The target is a BolA-like protein from Saccharomycetales.

Target sequence: MWKIAIRRYTTLGLDPAEKHIYDKLQKALDPKSLFVKDVSGGCGSMYAINIESKAFNGINVVKQHRLVNSILKDEISKWHGLQLVTKPVKD

Starting antibody Fv, numbered sequentially along each chain: VH: QVQLLESGGKLVKPGGSLRLSCAASGFTFSSYVMIWIRQAPGKGLEWISYINANGDFKIYADSLMGRFTISRDNAKNSLYLQMNSLRTEDTAVYYCARGNGGGGGGRNMWRGLDHWGQGTLVTVSS VL: DIVMTQSPLSLPVTPGEPASISCRSSQSLAPNPVFNFLEWYLQKPGQSPQLLIYLASNRASGVPDRFSGSGSGTDFTLKISRVEAEDAGVYYCMQSIQRPYTFGGGTKVEIK

In silico complex, binder last:
Amino acid sequence: MWKIAIRRYTTLGLDPAEKHIYDKLQKALDPKSLFVKDVSGGCGSMYAINIESKAFNGINVVKQHRLVNSILKDEISKWHGLQLVTKPVKD
Amino acid sequence: QVQLLESGGKLVKPGGSLRLSCAASGFTFSSYVMIWIRQAPGKGLEWISYINANGDFKIYADSLMGRFTISRDNAKNSLYLQMNSLRTEDTAVYYCARGNGGGGGGRNMWRGLDHWGQGTLVTVSS
Amino acid sequence: DIVMTQSPLSLPVTPGEPASISCRSSQSLAPNPVFNFLEWYLQKPGQSPQLLIYLASNRASGVPDRFSGSGSGTDFTLKISRVEAEDAGVYYCMQSIQRPYTFGGGTKVEIK
Repeated sequence: MWKIAIRRYTTLGLDPAEKHIYDKLQKALDPKSLFVKDVSGGCGSMYAINIESKAFNGINVVKQHRLVNSILKDEISKWHGLQLVTKPVKD
Repeated sequence: QVQLLESGGKLVKPGGSLRLSCAASGFTFSSYVMIWIRQAPGKGLEWISYINANGDFKIYADSLMGRFTISRDNAKNSLYLQMNSLRTEDTAVYYCARGNGGGGGGRNMWRGLDHWGQGTLVTVSS
Repeated sequence: DIVMTQSPLSLPVTPGEPASISCRSSQSLAPNPVFNFLEWYLQKPGQSPQLLIYLASNRASGVPDRFSGSGSGTDFTLKISRVEAEDAGVYYCMQSIQRPYTFGGGTKVEIK
């Protein structure tokens, strides 16, 4: 049931750069839901990322964002912007 | 000053092949995603294919069933659509459109399909 | 694929009166409160489509301020505050949140 909801955001139409970011976050954080979109229209320089993961449970938003930033350190250094939403998993 | 000009539309028999071209000018073509859209007579708009700026990522509408191939030649500022195994239901005006975003060094947000060509008519009939 | 549903299919309007067009998506077009990946296009008779509104509420360059877009998530509206004769044509919404991008069926605005 929940795997079907995850598929709505995860596989359709990702370009190679989006897929790289997606796969990296999937491996590192095993998210319940993950959304990655290049909001610069294909330039690979500005992203919107939403991620829901148990890895965020028990830590505040600042620490949640630092965790994502550390995983994507090399990628983010090349970007002009990032819109990041992190969410712990409610039990 | 941004211009997109489709060409190559003509009458073709079912089962035939046809290659459409879209000539781009007035912008850095190699920096933009490009999209083919078609419109059957009296019908709505149908997205048919997408190609990214460098050409290594392509997506097609499922309805094409693998019969069409999108490509681009950035040195010639040209977008192409190769259409094979044409059917009467492929009869339509074919538009090329530019996905606006990423121009100017990648600092621009997505702004939709901001320029469209005038279209080229493909008729598939016996 | 994301299904886009427009209503009404046909909208006769008297010049000077307002018009409102609805667009509904089968999935949310808002990954966060900031973005709604929905565009509006106008196809005037005999012409190519032209961009009116991007990201739900932003007017494209050169579009008169009588056009406004609103809505979020799955429900979107295009409003024309005072319809002019040149506004006649077919209006399409398009989702741009995921590839393949998909269009609504269109709303034909006719000037009476």

All structures and effects on binding described here were computed with a model, and none was measured.

The first step changed light Ile97 to Gln and light Tyr101 to Asn, and the variant came out behind the starting design in the prediction. Gln97, in CDR-L3, still lay against target Phe35 and kept the backbone hydrogen bond to target Lys37. Asn101 lost the tyrosine's faint contact with that lysine, and heavy Ile59 came away from target Gly13. A polar amide may suit the aromatic ring less well than isoleucine did, but either replacement could have been responsible. The starting design remained the parent.

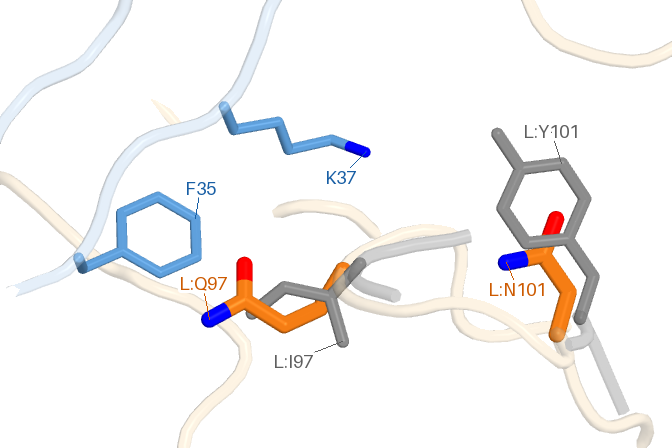
Light Ile97 to Gln and Tyr101 to Asn near target Phe35 and Lys37, with old side chains gray, new ones orange and target residues blue. Throughout, dashed lines are the polar contacts of just the one model drawn; the discussion ignores those that don't recur across predictions.

Next came heavy Ile59 to Ala with light Arg99 to Ser. Predicted affinity was far lower, and the model could not place the antibody with confidence. In the parent, both residues had rested on target Gly13, while Arg99 also hydrogen-bonded to its backbone and formed salt bridges with target Asp15 and Glu18. The shorter, uncharged side chains probably left this acidic patch without a partner. Both were discarded.

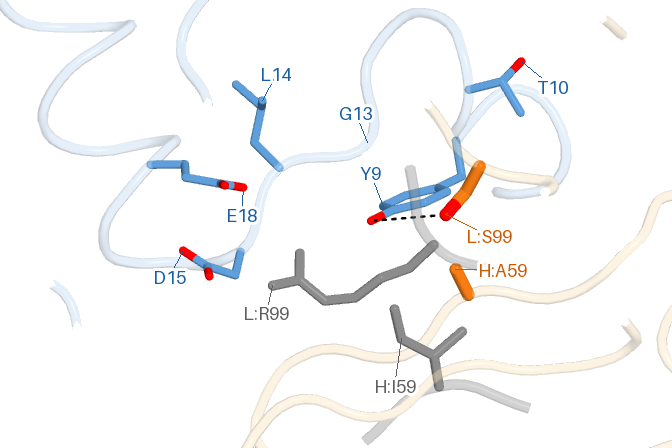
Light Arg99 to Ser and heavy Ile59 to Ala, with target Gly13, Asp15 and Glu18.

With heavy Asp56 to Ser and light Ile97 to Leu, predicted affinity was essentially unchanged. Position 56, in CDR-H2, only grazed target Pro16 before and after. Leu97 reproduced the isoleucine's packing on target Phe35 and its backbone bond to Lys37, as might be expected of a similarly sized hydrophobic residue. The parent was retained.

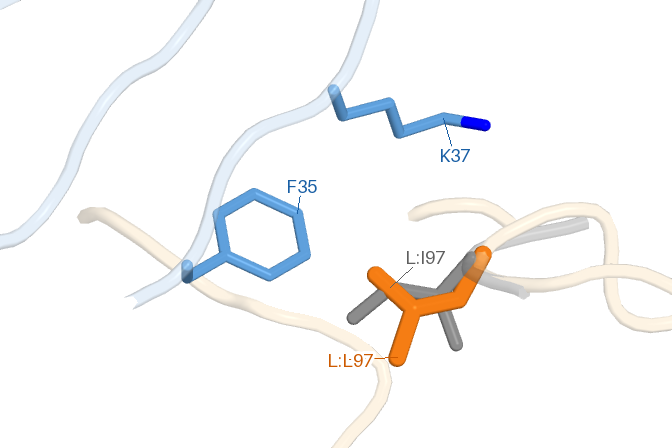
Light Ile97 to Leu beside target Phe35 and Lys37.

Changing heavy Met109 to Tyr and light Val34 to Thr improved the modelled interface. Tyr109, in CDR-H3, took over the methionine's packing against target Val39 and Met46. In CDR-L1, Val34 had hardly reached target Gln83, whereas Thr34 packed against it and formed a hydrogen bond. Threonine adds a hydroxyl to a valine-like shape, a plausible match for a glutamine amide, although the tyrosine may also have contributed. This variant became the parent.

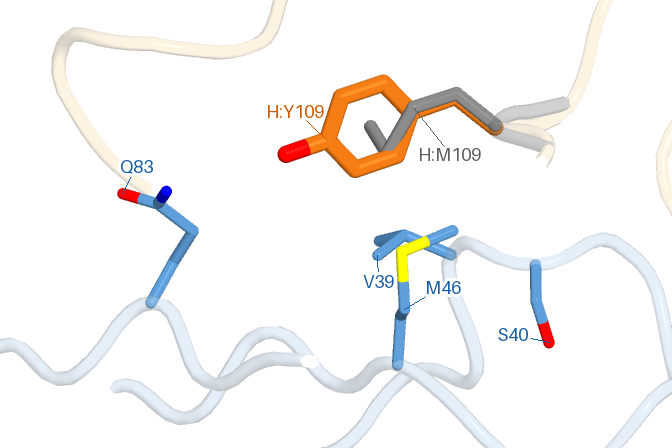
Heavy Met109 to Tyr among target Val39, Ser40, Met46 and Gln83.

The following step, heavy Gly102 to Leu and heavy Gly105 to Ser, lowered predicted affinity. Both lay in the glycine-rich stretch of CDR-H3. Leu102 reached target Cys43 but gave up the glycine's backbone hydrogen bond with target Ser40, while position 105 stayed at the fringe of target His80. Heavy Asn100 picked up a bond to Ser40, but light Thr34 lost its bond to Gln83. The loop may have needed glycine's flexibility, and neither replacement was kept.

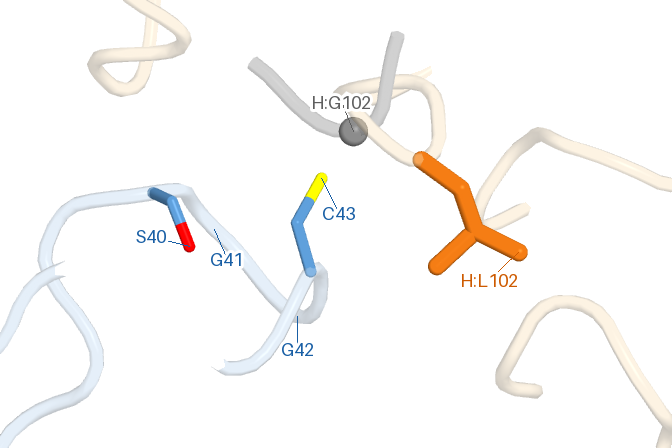
Heavy Gly102 to Leu beside the target loop from Ser40 to Cys43.

Light Phe35 to Tyr, paired with light Ile97 to Asp, came out far behind in the prediction. The phenylalanine had covered target Val39, Ala48 and Gln83. Tyrosine hydrogen-bonded to Gln83 but left the nonpolar residues. Asp97 kept its backbone bond to target Lys37, yet exchanged packing on target Phe35 for a salt bridge with Arg7. These and other new contacts near the target's N-terminus apparently did not make up for the lost hydrophobic packing, and the parent stayed.

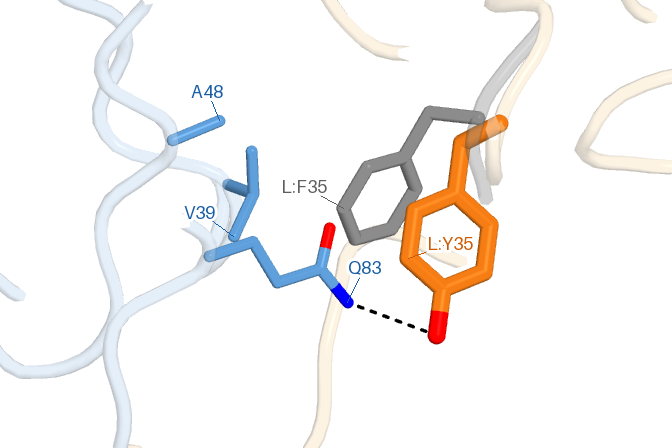
Light Phe35 to Tyr with target Val39, Ala48 and Gln83.

Predicted affinity was higher after heavy Asn108 to His and light Asn32 to His. Position 108 remained only loosely associated with target Val39, Ser40 and Met46. Light His32, however, settled onto the strand residues Ala48, Gln83 and Val85 of the target, which asparagine had merely brushed, and hydrogen-bonded to the Gln83 backbone. Light Pro33 also met target Val85, and heavy Tyr109 gained a bond to Gln83. An imidazole offers both a flat face and polar nitrogens, which suggests His32 mattered more, though it was not tested alone. Both replacements were carried forward.

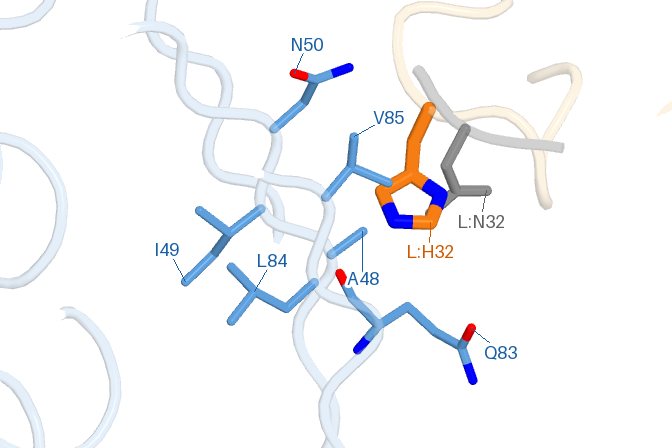
Light Asn32 to His against target Ala48, Gln83 and Val85.

The modelled interface deteriorated sharply with heavy Gly101 to Phe and light Arg99 to Pro. Phe101 gained packing on target Gly41, but heavy Trp110 lost its own contact there. Pro99 lay against target Leu12 and Gly13 without the arginine's hydrogen bond or salt bridges, and light Ser96 lost its backbone bond to target Lys37. Losing the charge pairing was a likely cause, perhaps compounded by crowding in CDR-H3. The variant was dropped.

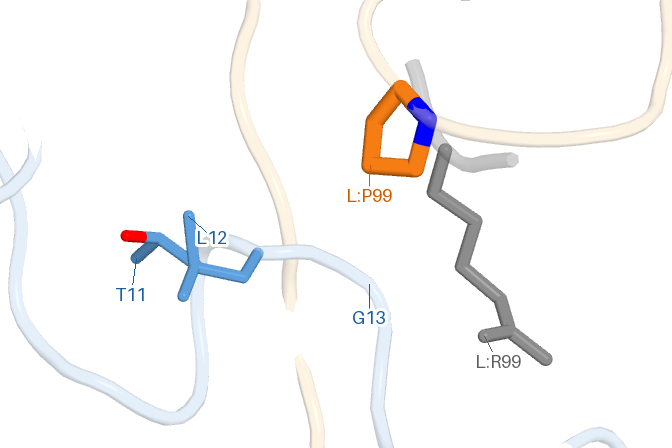
Light Arg99 to Pro near target Thr11, Leu12 and Gly13, with the old binder laid onto the new pose.

Light Pro31 to Asn and light His32 to Tyr together gave a much lower predicted affinity. Pro31 had packed on target Phe35, with its backbone bonded to Asn50, whereas Asn31 made only glancing contacts. Tyr32 held on to target Val85 alone, and neighbouring light Pro33 and Phe35 also lost packing. The proline may have shaped CDR-L1, or the tyrosine may have been too large for the histidine's site. The parent was unchanged.

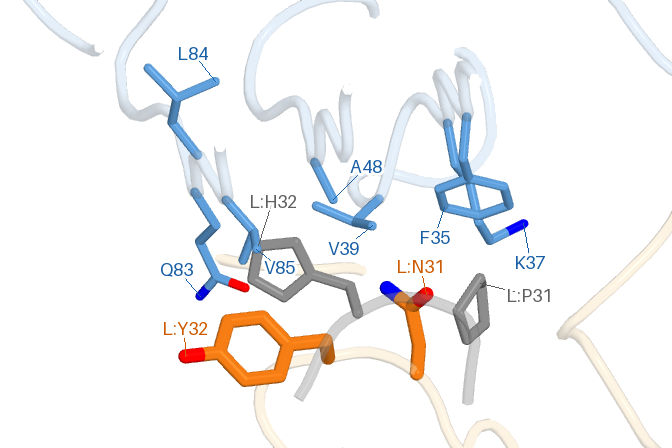
Light Pro31 to Asn and His32 to Tyr near target Phe35, Ala48, Gln83 and Val85.

Another step combined heavy Tyr50 to Phe with light Phe35 to Asn, and it fell far behind in the prediction. Phe50 lost only a marginal contact with target Gly41. Asn35, like the earlier tyrosine, bonded to target Gln83 but no longer packed on Val39 or Ala48. Light His32 and Pro33 loosened too, suggesting that the phenylalanine supported the surrounding loop. Neither replacement was adopted.

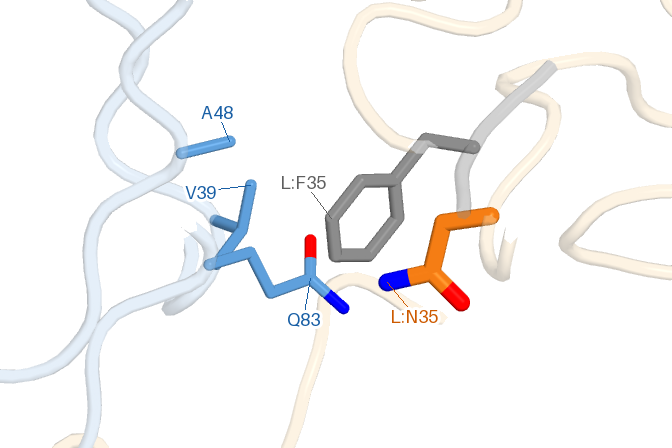
Light Phe35 to Asn with target Val39, Ala48 and Gln83.

For light Arg99 to Pro with light Tyr101 to Arg, predicted affinity was lower. Proline again gave up the salt bridges to target Asp15 and Glu18, this time only skimming Leu12 and Gly13. Arg101 placed a positive charge near target Lys37, where repulsion would be expected. An arginine elsewhere in CDR-L3 thus did not stand in for Arg99, and the parent was kept.

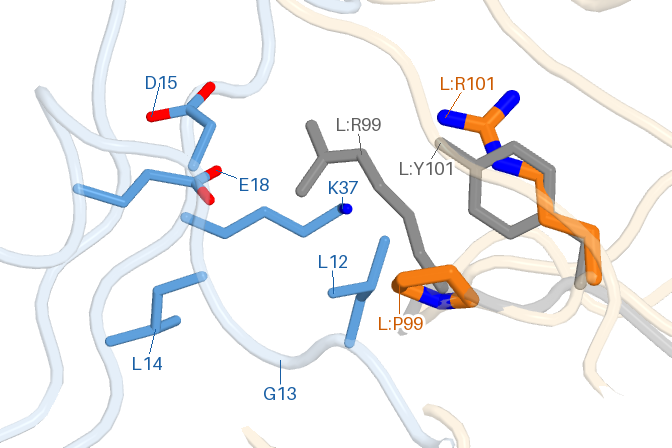
Light Arg99 to Pro and Tyr101 to Arg, with target Asp15, Glu18 and Lys37.

Heavy Gly101 to Ala and heavy Gly102 to Tyr made the modelled interface deteriorate. Ala101 stayed at the edge of target Ser40, Gly41 and Cys43, as glycine had. Tyr102 lost the backbone bond to Ser40 and found no lasting contact. Leucine had lost the same bond, so a bulky side chain here probably hindered the close approach of the backbones. Both glycines were retained.

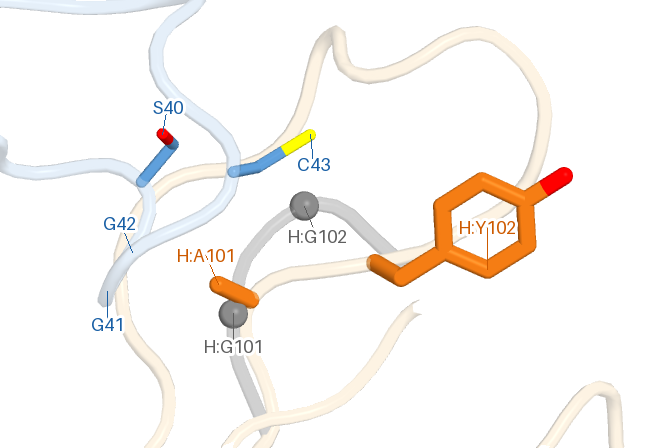
Heavy Gly101 to Ala and Gly102 to Tyr beside target Ser40 to Cys43.

The pairing of heavy Arg107 to Trp and light Ile97 to Leu came out ahead in the prediction. Arg107 had only brushed target Met46 in the parent, whereas Trp107 packed on His80, a reasonable partner for a broad aromatic ring. Leu97 again preserved the isoleucine's contacts. Light His32 extended its packing to target Phe35, Ile49 and Asn50, while heavy Gly106 lost its backbone bond to target Ser45. Since Leu97 had appeared in a neutral step, tryptophan was the likelier contributor, though that earlier parent was different. Both entered the new parent.

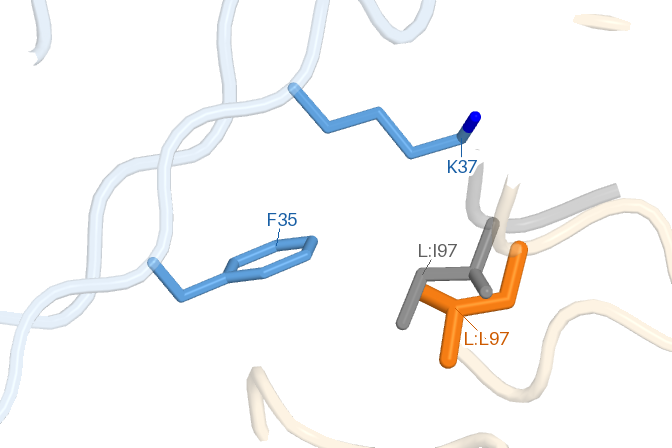
Light Ile97 to Leu against target Phe35 and Lys37.

Changing heavy His108 to Asn and light His32 to Asn, both reversions, lowered predicted affinity greatly. Position 108 was peripheral with either residue. Asn32 lost the histidine's broad packing across the target strands and its hydrogen bonds to the backbone of Ile49 and Gln83. Light Pro33 also left target Val85, and light Phe37 left target Phe35. This strengthened the case for His32, although the same positions had again changed together. The histidines stayed.

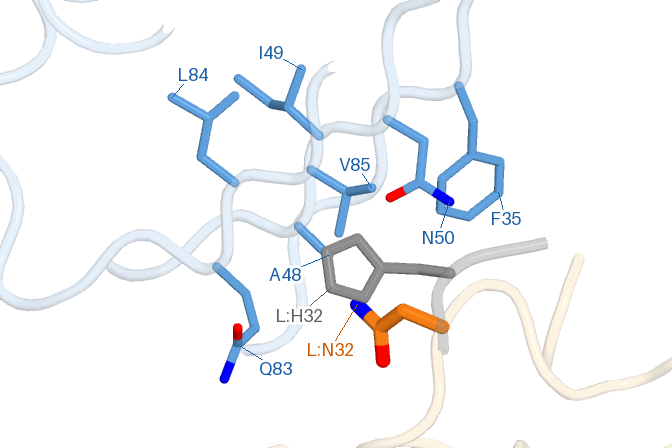
Light His32 to Asn with target Phe35, Ala48, Ile49, Asn50, Gln83 and Val85.

Heavy Ile59 to Tyr with light Phe35 to Leu came out behind in the prediction. Tyr59 kept the contact with target Gly13 and added packing and a hydrogen bond at Thr10. Leu35 packed only on target Gln83, losing Val39 and Ala48, and light His32 lost part of its packing. Hydrophobicity alone therefore seemed insufficient at light position 35, where the ring's shape probably mattered. The variant was set aside.

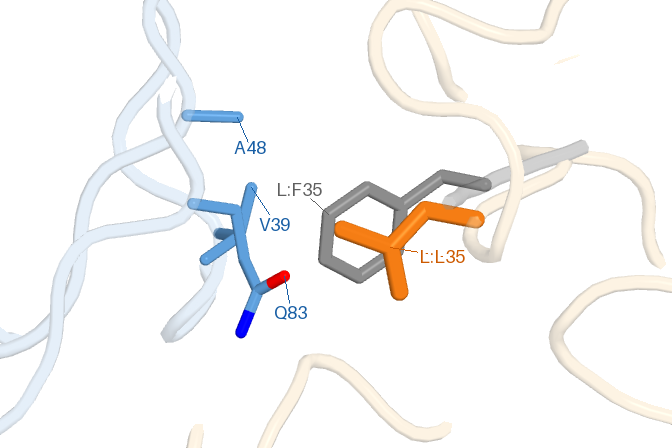
Light Phe35 to Leu with target Val39, Ala48 and Gln83.

After heavy Val33 to Ile and light Phe37 to Val, predicted affinity was far lower, and no reliable binding arrangement emerged. Val33, in CDR-H1, had rested on target Gly42, and light Phe37 had spanned target Phe35, Lys37 and Val39. Removing that ring may have left a gap, or isoleucine may have crowded the target loop, but there were no dependable new contacts to distinguish these explanations. The parent stood.

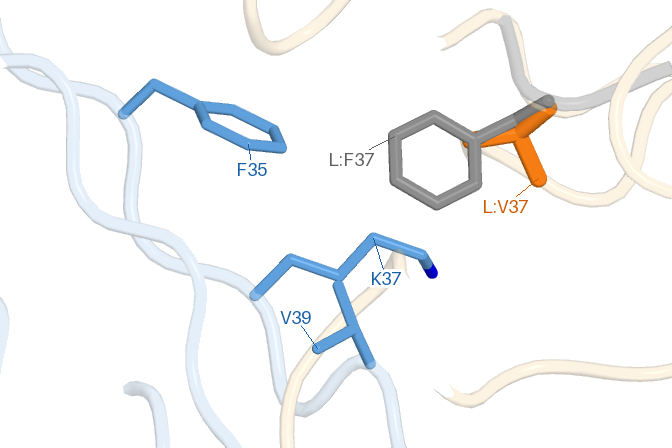
Light Phe37 to Val near target Phe35, Lys37 and Val39, with the variant laid onto the earlier design's pose.

The best design overall carried heavy Trp107, His108 and Tyr109 with light His32, Thr34 and Leu97. It came out far ahead of the starting design in the prediction, with a confidently modelled interface.

Final sequence: VH: QVQLLESGGKLVKPGGSLRLSCAASGFTFSSYVMIWIRQAPGKGLEWISYINANGDFKIYADSLMGRFTISRDNAKNSLYLQMNSLRTEDTAVYYCARGNGGGGGGWHYWRGLDHWGQGTLVTVSS VL: DIVMTQSPLSLPVTPGEPASISCRSSQSLAPHPTFNFLEWYLQKPGQSPQLLIYLASNRASGVPDRFSGSGSGTDFTLKISRVEAEDAGVYYCMQSLQRPYTFGGGTKVEIK

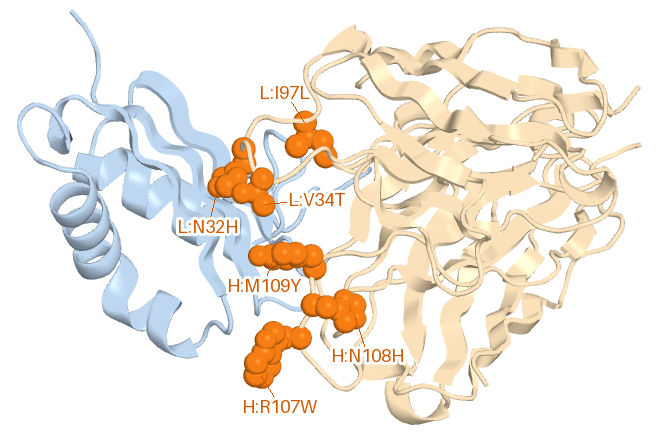
The whole final complex, with the target pale blue, the binder pale orange and side chains that differ from the start as orange spheres.

For this target, the predictions favor close packing across its strands, supported by well-placed polar groups. On the light chain, that means histidine at 32 against target Ala48, Gln83 and Val85, phenylalanine at 35 over target Val39 and Ala48, and phenylalanine at 37. Proline at 31 and leucine or isoleucine at 97 cover target Phe35, threonine at 34 bonds to Gln83, and arginine at 99 pairs with Asp15 and Glu18. On the heavy chain, the predictions favor tryptophan at 107 against target His80, tyrosine at 109 against Val39 and Met46, and glycines at 101 and 102 beside the Ser40 loop. With the caveat that replacements were always made in pairs, they argue against trading hydrophobic packing for polar contacts, shrinking the light-chain rings, removing Arg99, adding bulk at those glycines or placing positive charge beside target Lys37.